Target: glutathione S-transferase from Suillus.

Target sequence: MAKLAVVEQSAPSKSPKLTAGELTSKAACDWDNACSTYFMHKDIEPKNQVKIIVFGMLDPRLQTWYLTQLSYPRCWNIPGKVLGSQQGTRGFYEWALDLQNQNTLLYGNPAHLSDIQLCNQLEVNICDKLTTPILRAKLAPDLTLKKWIEEVKHLDDKHLEDLTIHRKFAEDFYKSSKHVQNSHQT

Starting minibinder sequence: SYSLKDVLEMNSPEAVFKLRAFFIYLLQGDDKKVDEILKEAKEKSKKDEDFLILYDFAKDMFKDFKAN

Folding the sequences together gives this model.
Amino acid sequence: MAKLAVVEQSAPSKSPKLTAGELTSKAACDWDNACSTYFMHKDIEPKNQVKIIVFGMLDPRLQTWYLTQLSYPRCWNIPGKVLGSQQGTRGFYEWALDLQNQNTLLYGNPAHLSDIQLCNQLEVNICDKLTTPILRAKLAPDLTLKKWIEEVKHLDDKHLEDLTIHRKFAEDFYKSSKHVQNSHQT
Amino acid sequence: SYSLKDVLEMNSPEAVFKLRAFFIYLLQGDDKKVDEILKEAKEKSKKDEDFLILYDFAKDMFKDFKAN
């Protein structure tokens, strides 16, 4: 027999949660009242209420559906942005910080990624130019997420520095023979 | 179609209130009340984009919930 859903609120300044289980009319009313009271007390605008409602309802039937939608290649909310985010043309450190910040918004939610999960997301979606340098660096397997990000940042910074040196060398070479600069970037 | 980001950024107080009711009725298995919300959202979507977002999201979620 299923446990009954109940409203939990650890402090008046914290958002209410509705636990998993059979949702009685009393618990549904309690939940609606707790949400309304919380939104009024904290002066929360409607545009900010939906995420509190969605992430506050802990029933796995809702959470499972939510996570299923995040697994598909769709434009989704914060969890979908974290799972689908790619480095693209951004510097690695800028991208990694953005992903960590978005993941922090998921704190206390089933969609929040652990450090290991977040590291896996970064590795899968890192730009191709960094894939080989990371493999060749043979980074220690026990690195914390913070230290792993710092090592990859160093590799990205070194790659950019190496490109600058090669460009300068090519420019110096052609200055000694003719006024031709090759700067094809597109 | 609308993304989950669009749902999470709905700003119409009436649409947000109906979304709260939708989740309650969905969890209670009250298909009649869910259908009433869908009909209302479809009608109001003609003049309020937030109700169009609500209708699209709730329709898909209700269909998936019933399949299980």

All structures and binding effects described here were computed, not measured, and however plausible they remain predictions.

## Mutant 1: p.Met10Ile + p.Arg20Gln + p.Ile37Leu

Arg20, in the binder's second helix, formed a salt bridge with target Asp32, hydrogen-bonded to Ser36 and lay against Ile53. Binder Met10, in a loop, only grazed target Pro46, Lys47 and Val50, while Ile37, in the third helix, made no lasting contact.

The mutant ranked about level with the starting design, which remained the best design so far. Ile10 and Leu37 were as uninvolved as the residues they replaced. Gln20 gave up both polar bonds but rested against target Trp31 as well as Ile53. That packing may have offset the loss, although the three changes could not be judged separately.

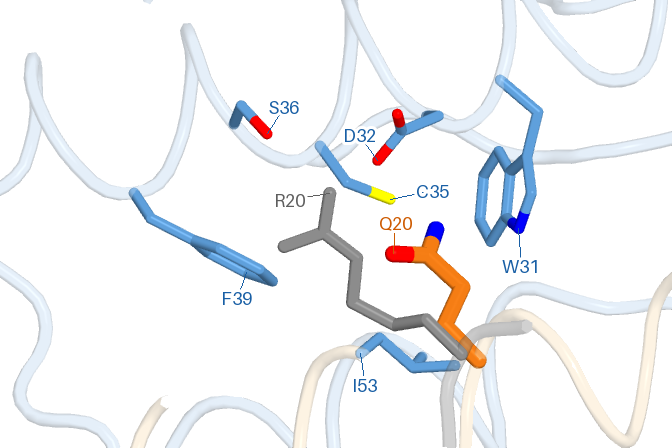
Binder change p.Arg20Gln near target Trp31, Asp32, Ser36 and Ile53, with the old side chain in gray, the new one in orange and target residues in blue. The close-ups each come from a single predicted structure, whose polar contacts are dashed; the text counts only contacts that most of the models share.

## Mutant 2: p.Leu27Ala

Further along the second helix, binder Leu27 nestled against target Leu23, Asp59 and Leu62, and its backbone hydrogen-bonded to Arg61.

The predicted effect was negative, and the change was dropped. Ala27 kept the backbone bond but none of the packing. A methyl group was probably too short to cover the two target leucines.

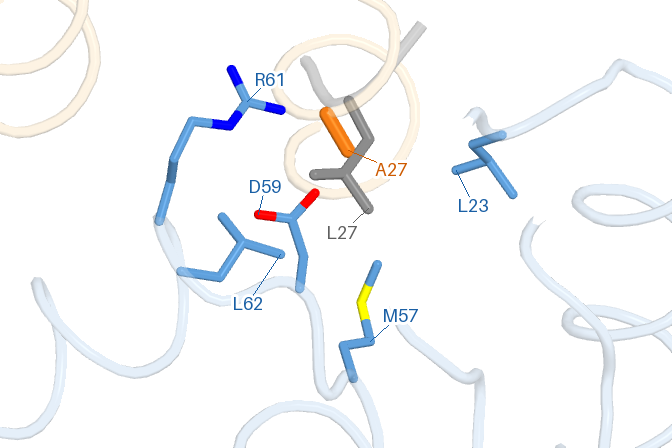
Binder change p.Leu27Ala beside target Leu23, Asp59, Arg61 and Leu62.

## Mutant 3: p.Asp64Leu

Asp64, in the binder's fourth helix, leaned on target Trp65 and formed a hydrogen bond with it.

The ranking hardly moved, so aspartate stayed. Leu64 only brushed Trp65. Elsewhere, binder Leu4 reached that tryptophan and binder Phe23 reached target Leu62, while Leu27 lost its backbone bond to target Arg61. Either the Asp64 bond was worth little or the added packing made up for it.

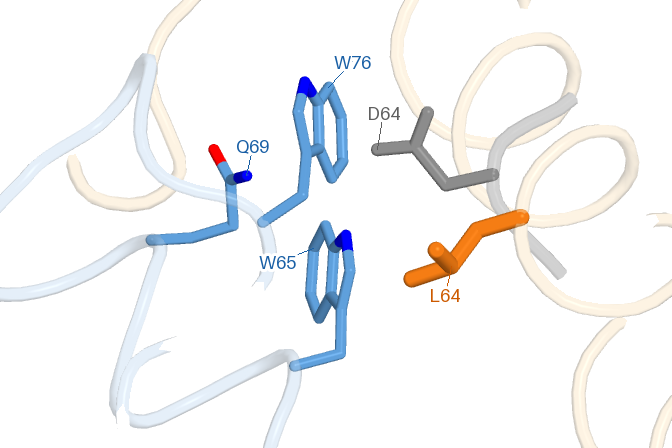
Binder change p.Asp64Leu with target Trp65, Gln69 and Trp76.

## Mutant 4: p.Arg20Ile

This single change put a branched hydrocarbon in place of binder Arg20, the partner of target Asp32, Ser36 and Ile53.

The mutant ranked worse than the best design so far and was set aside. Ile20 held only Ile53. New packing by binder Met10 and Phe23 did not make up the difference, and the Leu27 backbone bond was again absent. Isoleucine neither paired with Asp32 and Ser36 nor picked up target Trp31 as glutamine had, which may explain the cost.

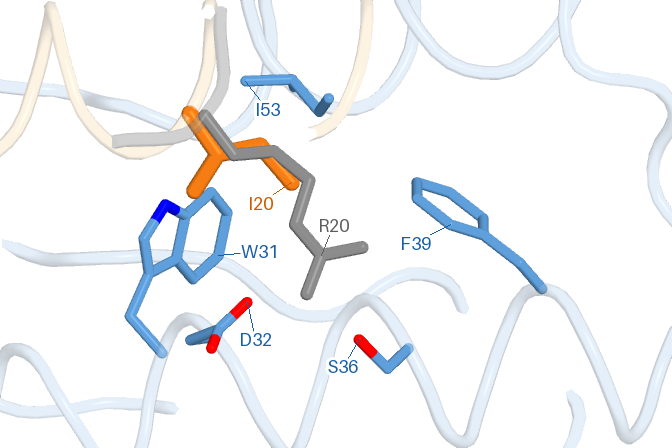
Binder change p.Arg20Ile facing target Trp31, Asp32, Ser36 and Ile53.

## Mutant 5: p.Asp64Glu

Binder Asp64, which touched and hydrogen-bonded to target Trp65, was lengthened by one methylene group with its charge intact.

The predicted effect was neutral, and the change was not adopted. Glu64 made only glancing contact with Trp65. Binder Phe23 gained target Leu62, and the Leu27 backbone bond disappeared. Two chemically different replacements had now given up the hydrogen bond to Trp65 at no clear cost, suggesting that it contributed little.

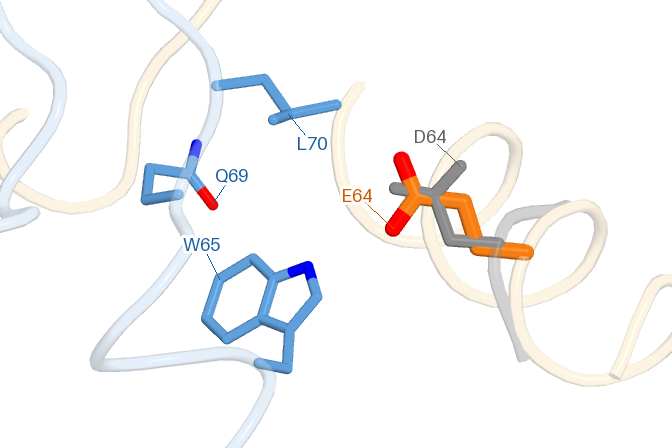
Binder change p.Asp64Glu near target Trp65, Gln69 and Leu70.

## Mutant 6: p.Arg20Met + p.Ile24Phe + p.Leu26Phe

All three changes fell in the binder's second helix. Arg20 engaged target Asp32, Ser36 and Ile53; Ile24 fitted against target Leu23, Ala28 and Trp31; and Leu26 skimmed target Leu62.

This combination ranked far worse and was discarded. The binder could not be placed reliably on the target, so no new contacts could be read. Methionine could not form the salt bridge, and a phenyl ring may have been too bulky at position 24, but neither explanation was tested alone.

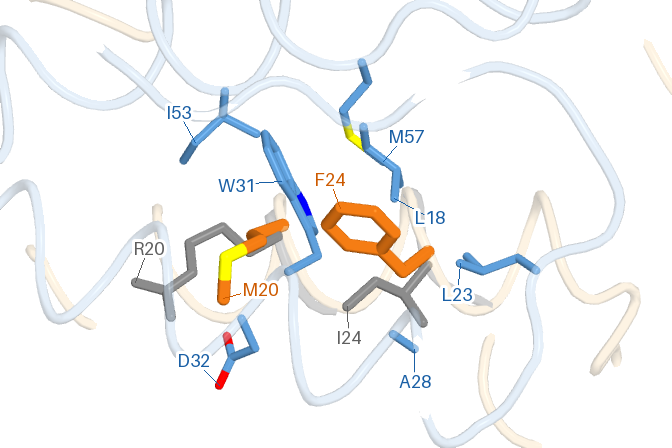
Binder changes p.Arg20Met + p.Ile24Phe, overlaid on the earlier design's pose, with target Leu23, Ala28, Trp31, Asp32 and Ile53.

## Mutant 7: p.Leu27Glu

An acidic side chain replaced binder Leu27, which sat among target Leu23, Asp59 and Leu62 with its backbone bonded to Arg61.

The predicted effect was strongly negative, and leucine was retained. No dependable model of the complex emerged. Burying a carboxylate between leucines and beside the like-charged Asp59 would be costly, a likely reason that glutamate fared even worse than alanine.

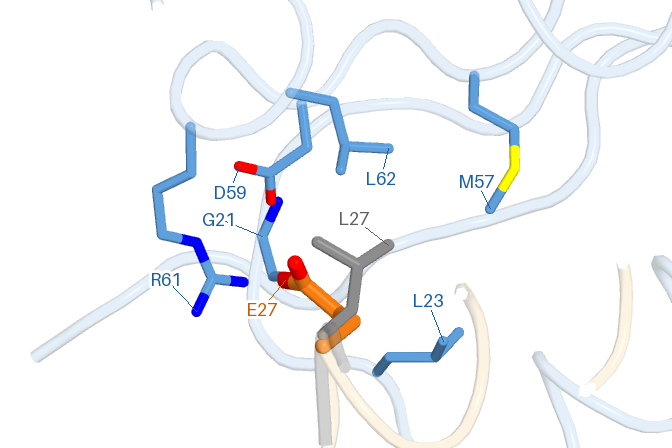
Binder change p.Leu27Glu, superimposed on the earlier design's pose, among target Leu23, Asp59, Arg61 and Leu62.

## Mutant 8: p.Leu8Ile

In the binder's first helix, Leu8 lay across target Val50, Lys51 and Val54. The change moved its branch point closer to the backbone.

The mutant ranked neither better nor worse and was not carried forward. Ile8 kept only the contact with Lys51. The contacts did not explain why the reduced packing went unpenalized.

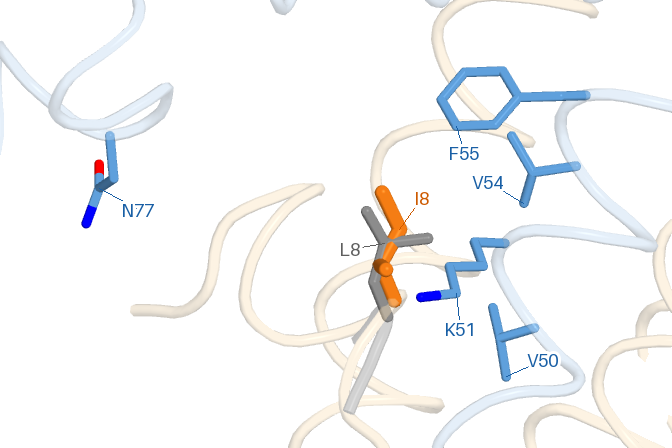
Binder change p.Leu8Ile alongside target Val50, Lys51, Val54 and Phe55.

## Mutant 9: p.Asn11Asp + p.Leu27Ala + p.Met61Phe

The binder's loop residue Asn11 touched target Lys47 and hydrogen-bonded to its backbone. Leu27 covered target Leu23, Asp59 and Leu62, and Met61, in the fourth helix, rested on target Trp65.

Against the best design so far, the mutant ranked far worse, and none of its changes was kept. Its position on the target was too uncertain to assign contacts. Since p.Leu27Ala alone had been unfavorable, it probably contributed, and the larger drop suggested an added cost from one or both other changes.

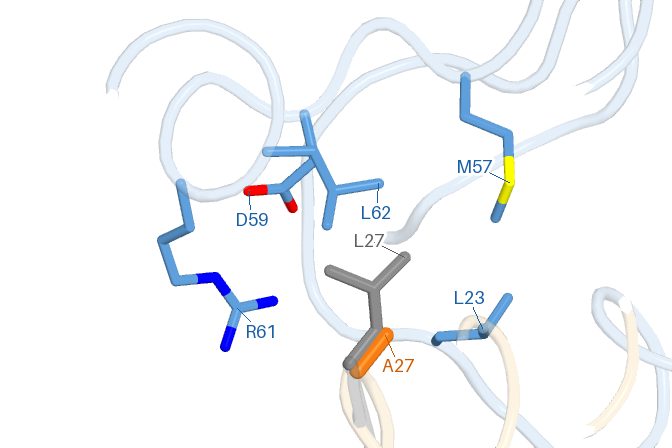
Binder change p.Leu27Ala, with the mutant laid over the earlier design's pose, near target Leu23, Asp59, Arg61 and Leu62.

## Mutant 10: p.Asn11Asp + p.Gln28Asn + p.Met61Phe

The changes at binder Asn11, beside target Lys47, and Met61, on target Trp65, were repeated along with a shortening of Gln28. That second-helix residue touched target Leu23 and hydrogen-bonded to its backbone.

Together they had a negative predicted effect, leaving the starting design in place. Asp11 preserved both interactions with Lys47, and Phe61 reached target Leu62 as well as Trp65. Asn28, however, lost the hydrogen bond and scarcely met Leu23. Its shorter reach was a plausible but unisolated cause, since binder Phe23 also left target Ile53 and the Leu27 backbone bond was lost.

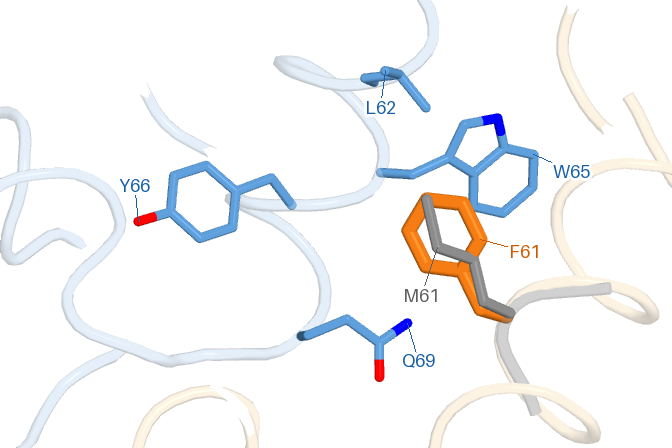
Binder change p.Met61Phe with target Leu62, Trp65, Tyr66 and Gln69.

## Mutant 11: p.Glu9Asp + p.Phe57Leu + p.Met61Ile

Binder Glu9, in the first helix, only grazed target Lys47. Phe57 and Met61, in the fourth helix, both pressed against target Trp65.

No clear predicted effect followed, and the changes were left behind. Asp9 stayed peripheral, while Leu57 and Ile61 both still met Trp65. Binder Leu4, Val16 and Phe23 lost target Tyr66, Pro46 and Ile53 respectively, and Phe23 gained Leu62. The broad tryptophan ring seemed to accept more than one set of hydrophobic partners.

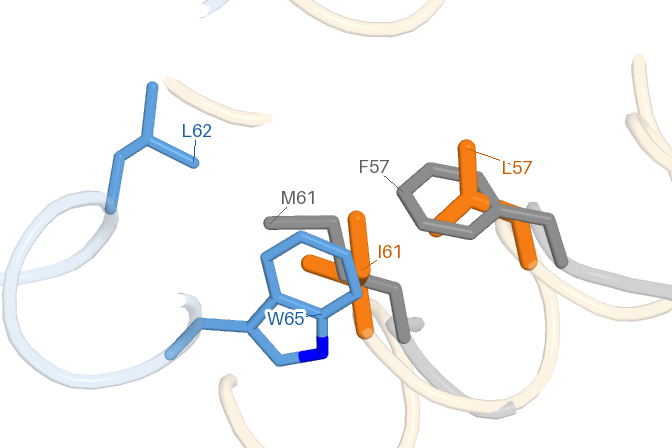
Binder changes p.Phe57Leu + p.Met61Ile next to target Leu62 and Trp65.

## Mutant 12: p.Phe23Leu

Phe23, in the binder's second helix, sat on a hydrophobic patch formed by target Ile53, Val54 and Met57. Its ring was exchanged for a smaller aliphatic group.

The mutant ranked better and became the best design so far. Of that patch, binder Leu23 retained only Met57, but contacts appeared elsewhere: binder Leu8 with target Phe55, Met10 with target Val50, and Met61 with target Tyr66. The smaller side chain may have let the surrounding helices settle more closely onto the target.

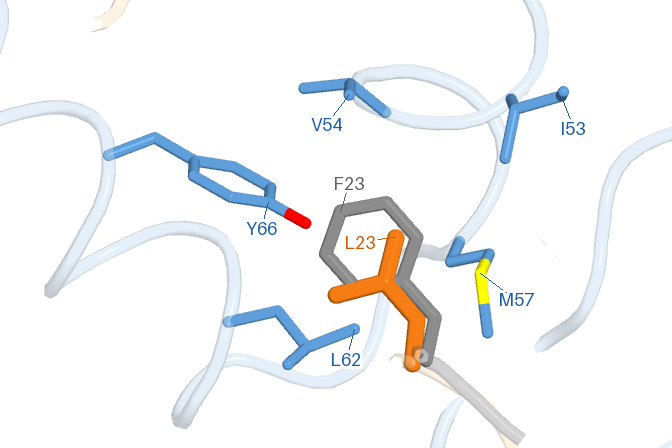
Binder change p.Phe23Leu among target Ile53, Val54, Met57, Leu62 and Tyr66.

## Mutant 13: p.Val16Pro + p.Phe17Arg + p.Arg20Gln

These second-helix changes were made on top of p.Phe23Leu. Binder Val16 touched target Pro46 and Val50, and Phe17 only brushed target Asp32. Arg20 bonded to Asp32 and Ser36 and lay along target Cys35 and Ile53.

The predicted effect was positive, and all three changes entered the best design so far. Arg17 took over the salt bridge to Asp32 and the hydrogen bond to Ser36. Gln20 settled against target Trp31 and Ile53, and Pro16 added target Gln49 to valine's contacts. Binder Leu23 gained target Leu62, while Leu8 and Met10 left Val50 and Pro13 left Pro46.

In mutant 1, Gln20 had come without a replacement arginine and the ranking had stayed level. The gain here may therefore have come from having both the polar bonds and the Trp31 packing. Proline, often well tolerated at the start of a helix, could also have contributed.

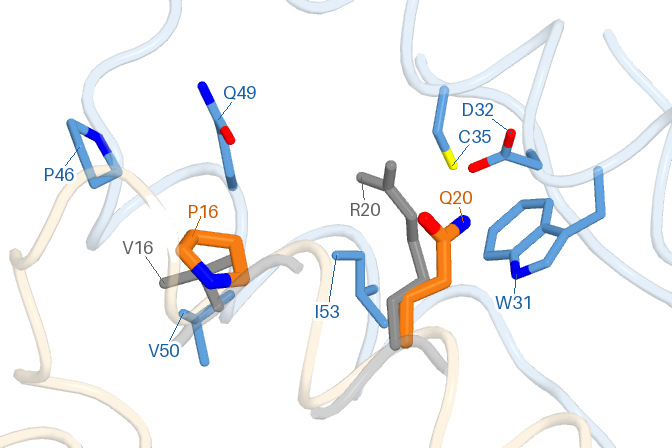
Binder changes p.Val16Pro + p.Arg20Gln with target Trp31, Asp32, Pro46, Gln49, Val50 and Ile53.

## Mutant 14: p.Gln28Val

Binder Gln28 still lay against target Leu23 and hydrogen-bonded to its backbone. A short, branched, nonpolar side chain took its place.

The mutant ranked far worse, so glutamine stayed. The prediction gave no trustworthy arrangement of the two proteins. Valine could not make the side-chain hydrogen bond and is also less suited to helices. Taken with Asn28 in mutant 10, this suggested that the position needed a polar group with enough reach to meet the target backbone.

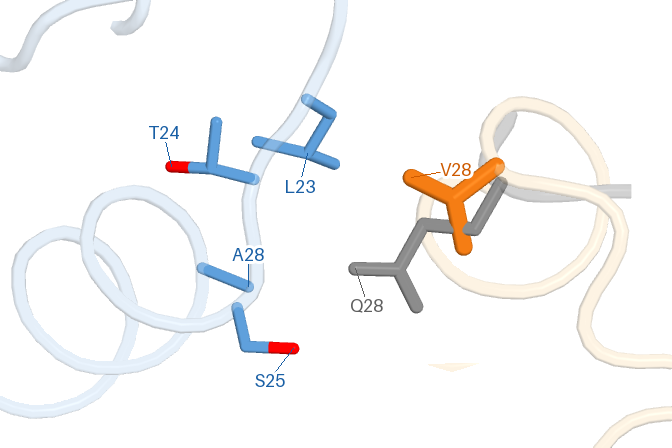
Binder change p.Gln28Val, placed on the earlier design's pose, beside target Leu23, Thr24, Ser25 and Ala28.

## Mutant 15: p.Met10Tyr + p.Leu27Phe + p.Phe57Thr

In the best design so far, binder Met10 shared a backbone-to-backbone hydrogen bond with target Lys47. Leu27 contacted target Leu23, Asp59 and Leu62, and Phe57 lay against target Trp65 and Tyr66.

A large negative effect was predicted, and the changes were rejected. Tyr10 kept the backbone bond and added target Val50. Phe27 exchanged target Leu23 for Met57, while Thr57 lost Tyr66 and hardly reached Trp65. In the first helix, binder Leu4 lost target Leu70, and Leu8 traded target Val54 and Phe55 for Trp76. Extra bulk at position 27 may have shifted the binder, and threonine probably left the target's aromatic rings poorly covered, but their shares could not be separated.

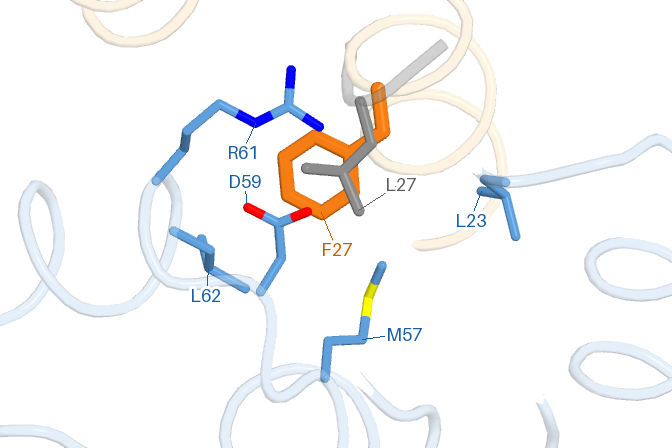
Binder change p.Leu27Phe among target Leu23, Met57, Asp59, Arg61 and Leu62.

## The resulting design

The best design overall was mutant 13, which carried p.Val16Pro + p.Phe17Arg + p.Arg20Gln + p.Phe23Leu. It ranked far better than the starting design, and its interface was predicted with confidence.

Final sequence: SYSLKDVLEMNSPEAPRKLQAFLIYLLQGDDKKVDEILKEAKEKSKKDEDFLILYDFAKDMFKDFKAN

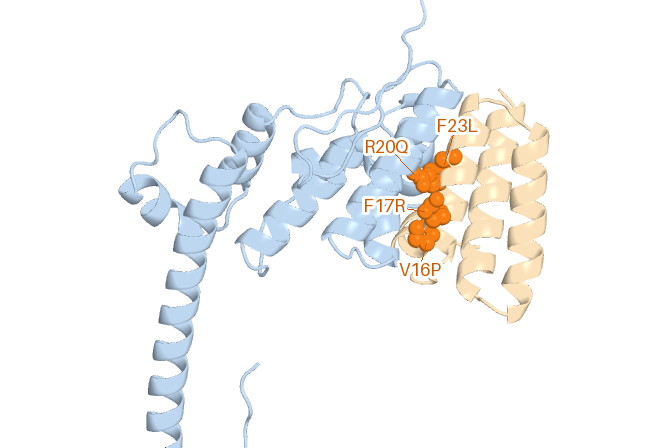
The whole final complex, with the target in pale blue, the binder in pale orange and the side chains that differ from the start as orange spheres.

## What the predictions favored

The binder's second helix carried the center of the modelled interface. The predictions favored medium-sized aliphatic side chains there: leucine at position 23 against target Met57 and Leu62, and leucine at 27 against target Leu23, Asp59 and Leu62. Binder Ile24, against target Leu23 and Trp31, fitted the same pattern but was never changed alone. Polar anchors flanked this core, with binder Gln28 reaching the backbone of target Leu23 and an arginine pairing with target Asp32 and Ser36. The best-ranked arrangement placed that arginine at 17, together with Pro16 and Gln20.

Around this helix, binder Leu4 and Leu8 added hydrophobic packing, the loop at positions 10 and 11 hydrogen-bonded to target Lys47, and binder Phe57, Met61 and Phe65 covered target Leu62, Trp65 and Tyr66. Some of these sites appeared more forgiving: isoleucine at 8, leucine at 57 with isoleucine at 61, and leucine or glutamate at 64 all left the ranking about the same.

The predictions argued against phenylalanine at binder position 23, a tiny or acidic residue at 27, a shorter side chain at 28, and isoleucine at 20 with target Asp32 left unpaired. Aromatic rings at 24 or 27 and threonine at 57 also looked worth avoiding, though that evidence came only from combined changes.